Target, a TIR domain-containing protein from Eucalyptus: MAASSDVKRNYHVFLSFRGTDVRHGFLSHLYVALDQKGIYTFVDSEELRKGEEISPTLVRAIEESRIAIIVFSENYASSPWCLEELLKIMECKEQNNLMVFPVFYKVEPREVRGGRESYKRAMDNHESKFGKEKVKRWKKALS

Starting design, a 64-residue minibinder: MKLSKEIKLYFIELEALKIFFKIAKDWNEKNGTSFFDEEDEKEFFKEIEKIDKAFKIELEEEKK

The site centered on a hydrophobic patch of the target, with Phe26, Leu30, Ala33 and Leu34 in helices and Ile67, Ile69, Met99, Phe101 and Val103 in strands. Nearby lay Lys37, Arg66 and Arg113. The binder covered it with two helices and their connecting loop.

All structures and binding effects here came from computer models, not from measurements. Each step made one substitution in the binder and was compared with the reference, meaning the best design up to that point.

The first step was Phe20Leu, in helix 1, where the phenylalanine lay against target Leu30, Ile69, Phe101 and Val103. Predicted affinity was lower. Leucine reached the same residues, but probably filled the space between them less completely.

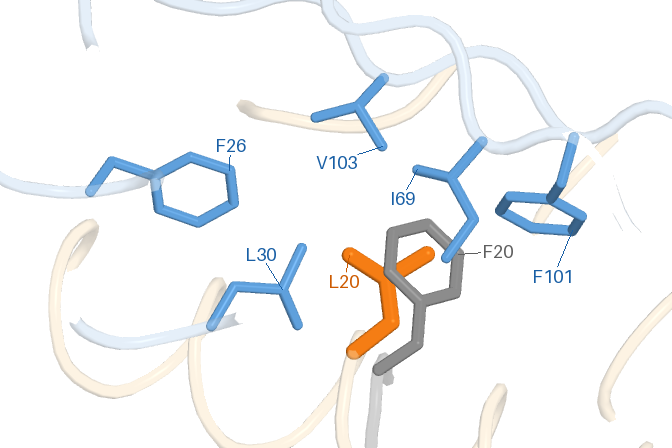
Phe20Leu with target Phe26, Leu30, Ile69, Phe101 and Val103, showing the old side chain in gray, the new one in orange and the target's residues in blue. The close-ups each come from a single predicted structure, whose polar contacts are dashed; the text follows the consensus of the predictions, so the two can differ.

Phe44Leu changed a helix 2 residue that rested on target Phe101. The calculation favored it, and it became the reference. Leucine kept that contact, and binder Asp40 now touched target Pro102, so the smaller side chain may have let the helix settle better.

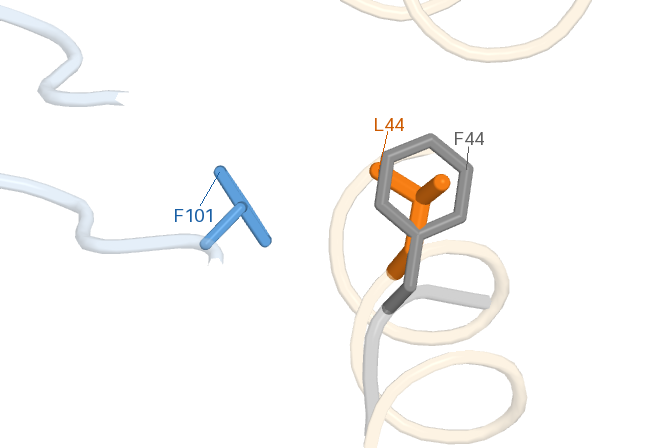
Phe44Leu beside target Phe101.

Leu44Asp then put an acid in place of that leucine next to target Phe101. The predicted effect was strongly negative. Aspartate still touched the ring, but binder Asp37 lost its salt bridge to target Arg113. Stripping water from a carboxylate on a nonpolar surface was a likely cost.

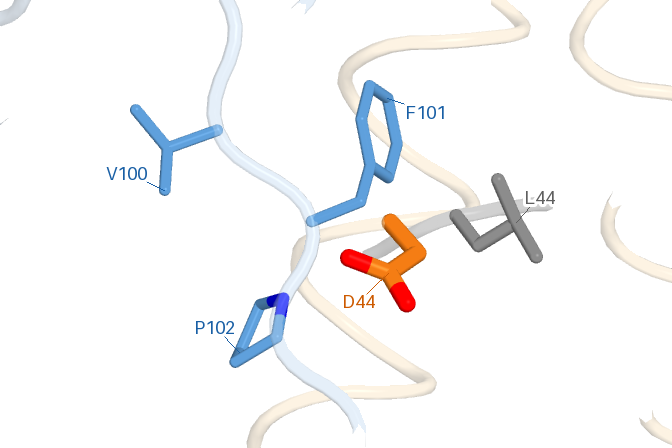
Leu44Asp with target Val100, Phe101 and Pro102.

In helix 1, Leu17Glu replaced a side chain touching target Ile67 and Phe101. Predicted affinity was much lower. Glutamate retained only Phe101, and binder Glu47 lost contact with that ring. This too looked like the price of a charge among hydrophobic residues.

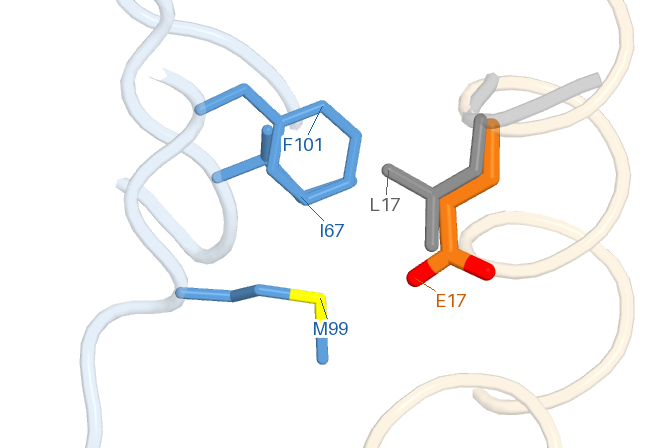
Leu17Glu with target Ile67, Met99 and Phe101.

Thr33Gly altered a loop residue with no consistent target contact. The predicted effect was positive, and the glycine was carried forward. It formed a backbone-to-backbone hydrogen bond with target Lys106, while binder Phe35 traded target Phe26, Val103 and Tyr105 for Pro109. Glycine's backbone freedom plausibly allowed the loop to rearrange.

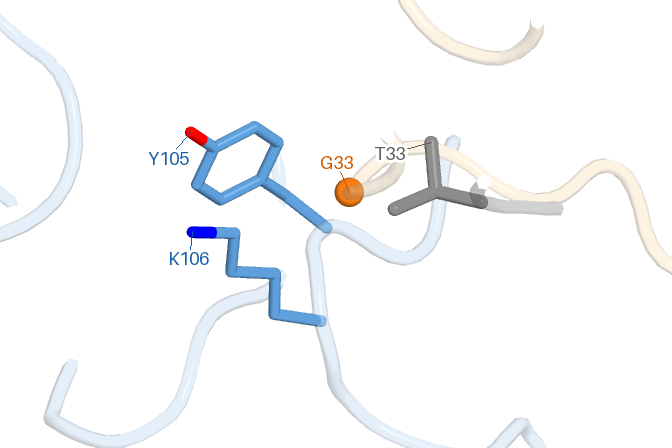
Thr33Gly near target Tyr105 and Lys106, with the old binder overlaid on the new pose.

Gly33Leu put a side chain back on the residue hydrogen-bonded to target Lys106. It was disfavored by the calculation. Leucine touched Lys106 without the hydrogen bond, and binder Phe35 returned to target Phe26 and Tyr105. Like threonine, leucine may have resisted the loop shape that glycine allowed.

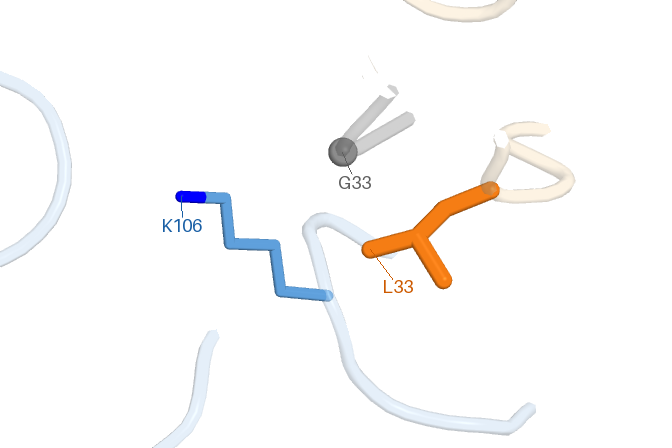
Gly33Leu beside target Lys106, with the old binder overlaid on the new pose.

Glu13Arg reversed the charge of a helix 1 residue that formed a salt bridge with target Arg66 and touched Ile67 and Met99. Predicted affinity came out far lower. The new arginine lost Met99 and sat close to Arg66, presumably turning attraction into repulsion.

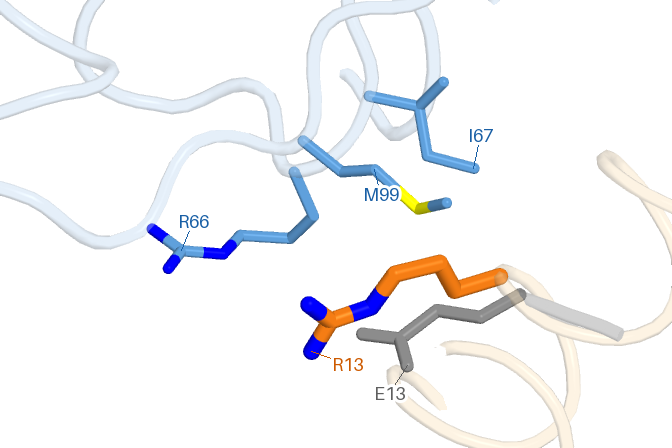
Glu13Arg with target Arg66, Ile67 and Met99.

Ile23Val trimmed a helix 1 side chain that contacted target Phe26, Leu30 and Ala33. Predicted affinity was higher, making this the new reference. Valine touched only Leu30, while binder Phe35 picked up target Val107. Relief of crowding was possible, but the contacts did not clearly explain the gain.

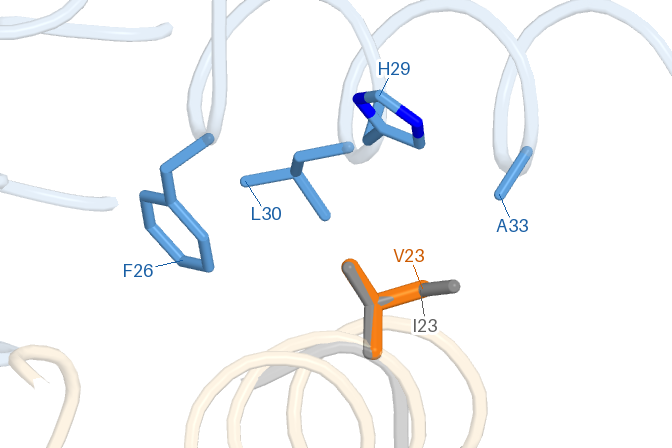
Ile23Val with target Phe26, His29, Leu30 and Ala33.

Next came Ile12Thr, where the helix 1 isoleucine lay against target His12 and Ile39. The calculation strongly disfavored it. Threonine kept His12 but not Ile39, suggesting that it was too short or too polar to cover that hydrophobic side chain.

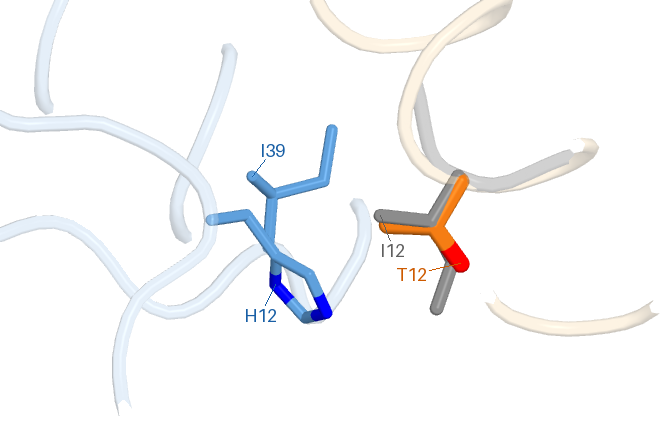
Ile12Thr with target His12 and Ile39.

Phe35Val removed a loop ring that touched target Phe104, Val107, Glu108 and Pro109, from a residue whose backbone also hydrogen-bonded to Phe104. The predicted effect was about neutral, and the reference kept phenylalanine. Valine preserved the hydrogen bond and the Phe104 contact, so the ring's wider reach apparently added little.

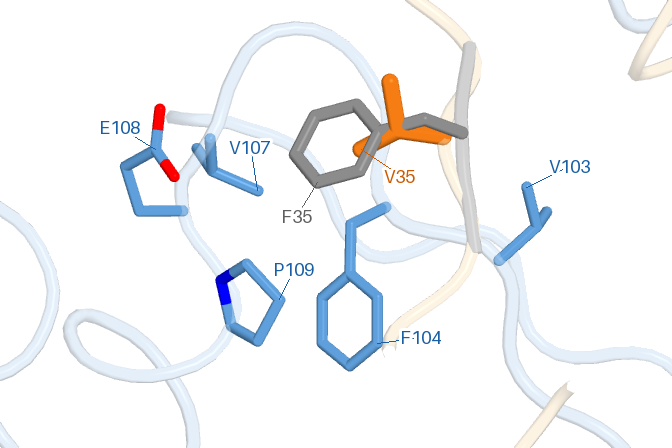
Phe35Val with target Val103, Phe104, Val107, Glu108 and Pro109.

Further along helix 2, Ile51Thr changed a residue in contact with target Met99. The predicted effect was large and negative. Threonine made no lasting target contact, which suggested that hydrophobic cover for Met99 mattered.

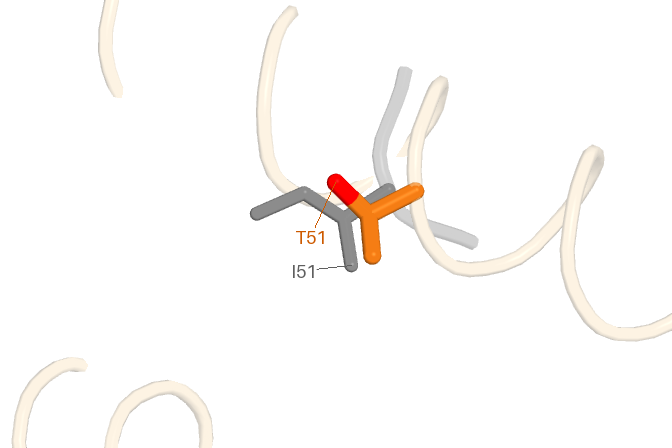
Ile51Thr with the old binder overlaid on the new pose and no target residue close enough to draw.

Ile19Thr made the same exchange in helix 1, against target Ala33, Leu34 and Lys37. Predicted affinity was essentially unchanged, so isoleucine stayed. Threonine kept those neighbors, and binder Glu15 gained a salt bridge to Lys37, perhaps offsetting the smaller nonpolar surface.

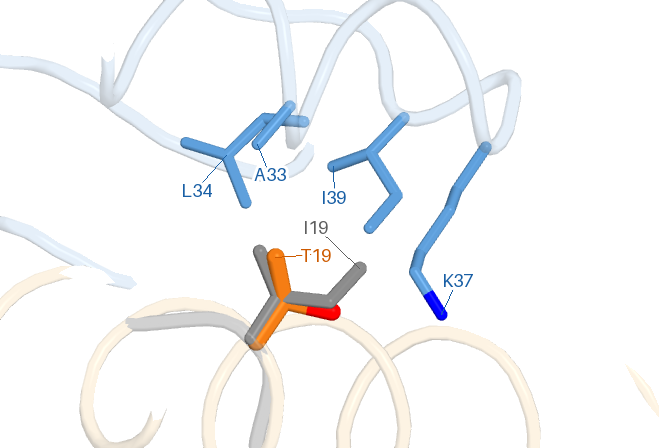
Ile19Thr with target Ala33, Leu34, Lys37 and Ile39.

Asn31Tyr enlarged a residue at the end of helix 1 that had no regular target partner. The calculation showed no real preference, and the substitution was not kept. Tyrosine found no partner either. Binder Phe35 lost contact with target Phe104, Val107 and Glu108, another hint that its ring was dispensable.

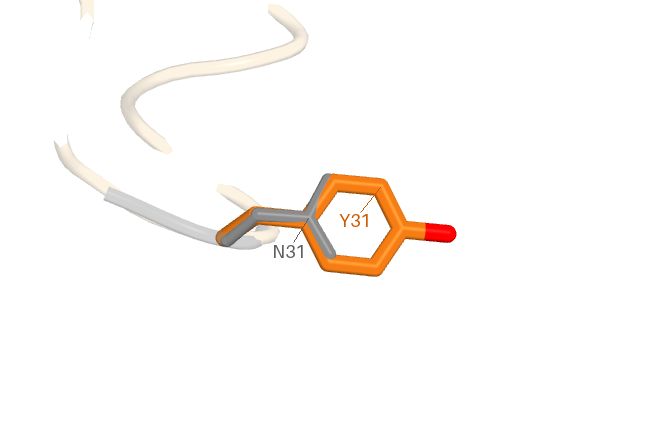
Asn31Tyr, with no target residue close enough to draw.

Ser34Arg replaced a small loop residue that touched target Phe26. Predicted affinity was lower. Arginine only grazed target Phe104, and the hydrogen bond from binder Gly33 to target Lys106 disappeared, so the long side chain probably disturbed the loop.

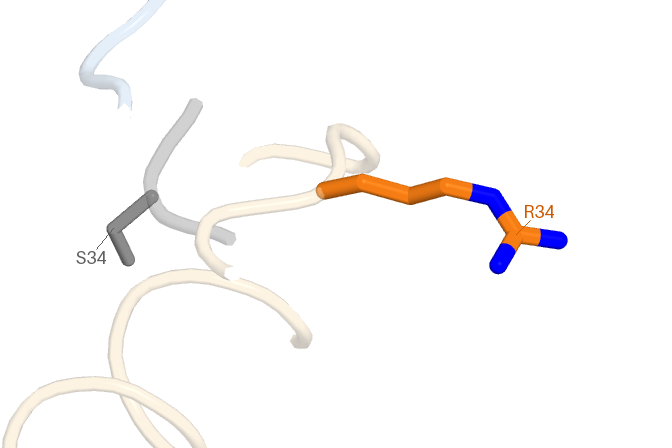
Ser34Arg with the old binder overlaid on the new pose and no target residue near enough to show.

Leu44Val shortened the helix 2 side chain resting on target Phe101. It was heavily disfavored by the calculation. The binder could not be placed reliably, leaving no contacts to interpret. Valine's shorter reach and weaker helix preference were possible causes.

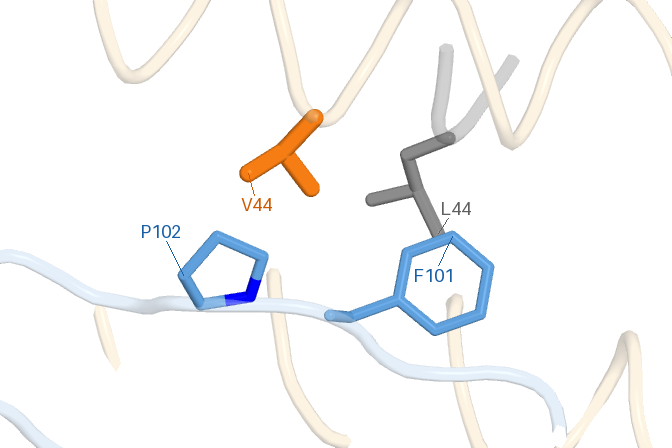
Leu44Val with target Phe101 and Pro102.

Phe36His put a polar ring at the loop position touching target Val103. The predicted effect was sharply negative. The binder shifted, histidine lay against target Glu108 and Pro109 instead, and the Gly33 hydrogen bond to target Lys106 was lost. Phenylalanine had probably anchored the loop to the hydrophobic strand.

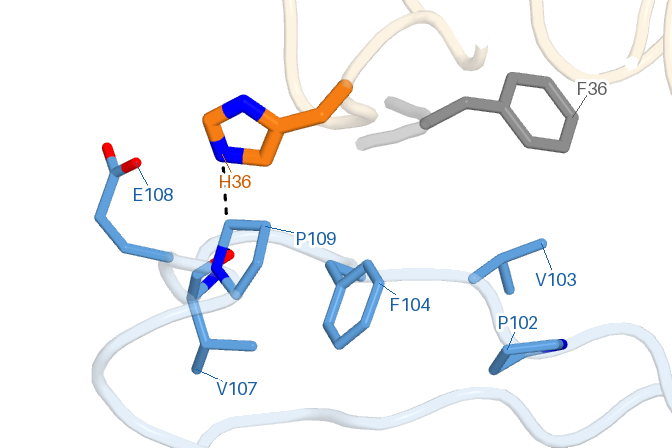
Phe36His with target Pro102, Val103, Phe104, Val107, Glu108 and Pro109.

Asp40Tyr replaced a helix 2 acid that touched target Pro102 and paired with Arg113. Predicted affinity was far lower. Tyrosine kept Pro102 but could not form the salt bridge, and binder Gly33 again lost its hydrogen bond. Both lost charge and added bulk may have contributed.

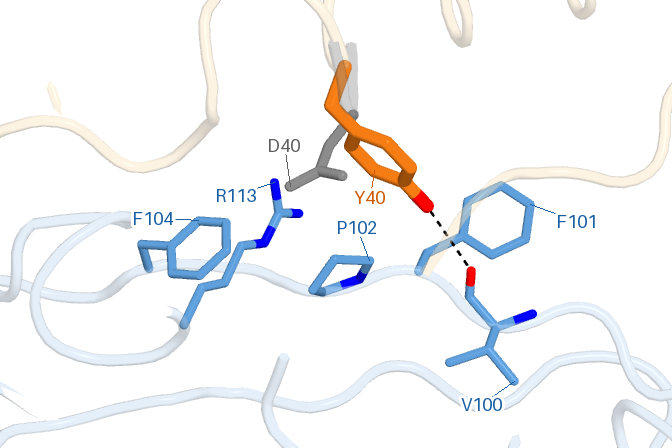
Asp40Tyr with target Val100, Phe101, Pro102, Phe104 and Arg113.

Glu13Lys revisited the glutamate that paired with target Arg66 and touched Ile67 and Met99. The calculation disfavored it by a wide margin. Lysine still touched all of them but made no salt bridge, and the loop's hydrogen bond to target Lys106 vanished. Taken with the arginine result, this pointed to charge as the main problem.

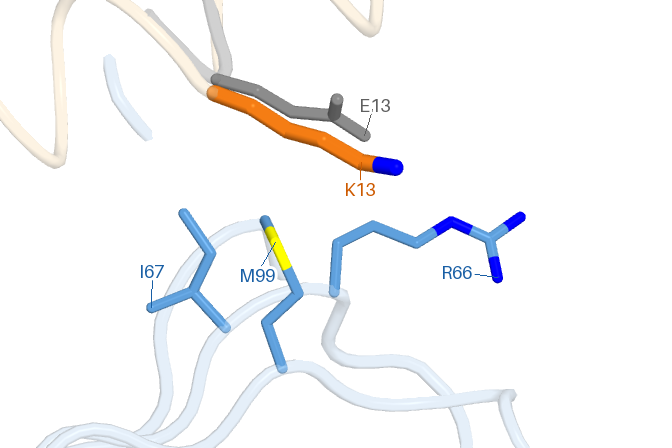
Glu13Lys with target Arg66, Ile67 and Met99.

Ala16Phe enlarged a helix 1 residue that sat against target Ile39. Predicted affinity was much lower. No trustworthy binding arrangement emerged, so the reason was uncertain, but the ring may simply not have fitted where a methyl group did.

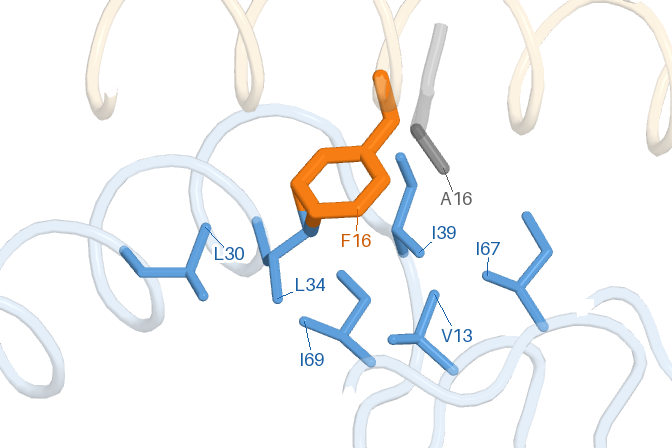
Ala16Phe with target Val13, Leu30, Leu34, Ile39, Ile67 and Ile69.

The best design overall carried Ile23Val/Thr33Gly/Phe44Leu. Its predicted affinity was far higher than that of the starting design, and its interface was modelled with confidence.

Final design: MKLSKEIKLYFIELEALKIFFKVAKDWNEKNGGSFFDEEDEKELFKEIEKIDKAFKIELEEEKK

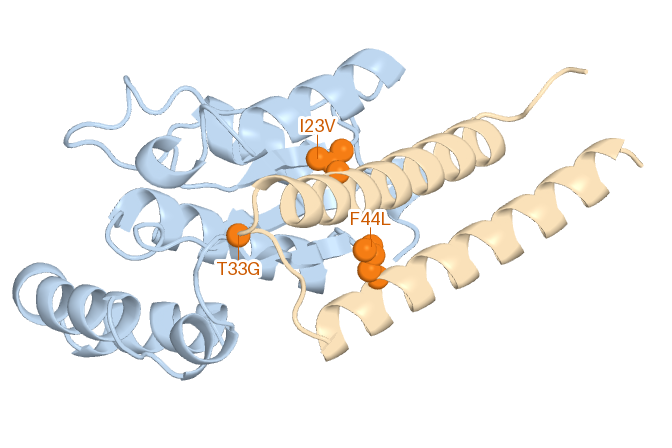
The whole final complex, with the target in pale blue, the binder in pale orange and the side chains that differ from the start as orange spheres.

For this target, the predictions favored hydrophobic side chains of well-matched size. On the binder, that meant Ile12 and a small Ala16 against target Ile39, Leu17 against Ile67 and Phe101, and Phe20 among Leu30, Ile69 and Val103. It also meant Phe36 on target Val103 and Ile51 on Met99. More bulk was not always favored: valine outdid isoleucine at binder position 23, and leucine outdid both phenylalanine and valine at 44.

Around that core, the calculation favored acids facing the target's arginines, with binder Glu13 opposite Arg66 and Asp40 opposite Arg113, joined there by the untested Asp37. In the binder's loop it preferred glycine at 33, hydrogen-bonded to the backbone of target Lys106, and serine over arginine at 34. Binder positions 19, 31 and 35 tolerated the substitutions tried. The things to avoid, by these predictions, were acids at 17 or 44, polar replacements at 12, 36 or 51, a positive charge at 13, and bulky side chains at 16, 33, 34 or 40.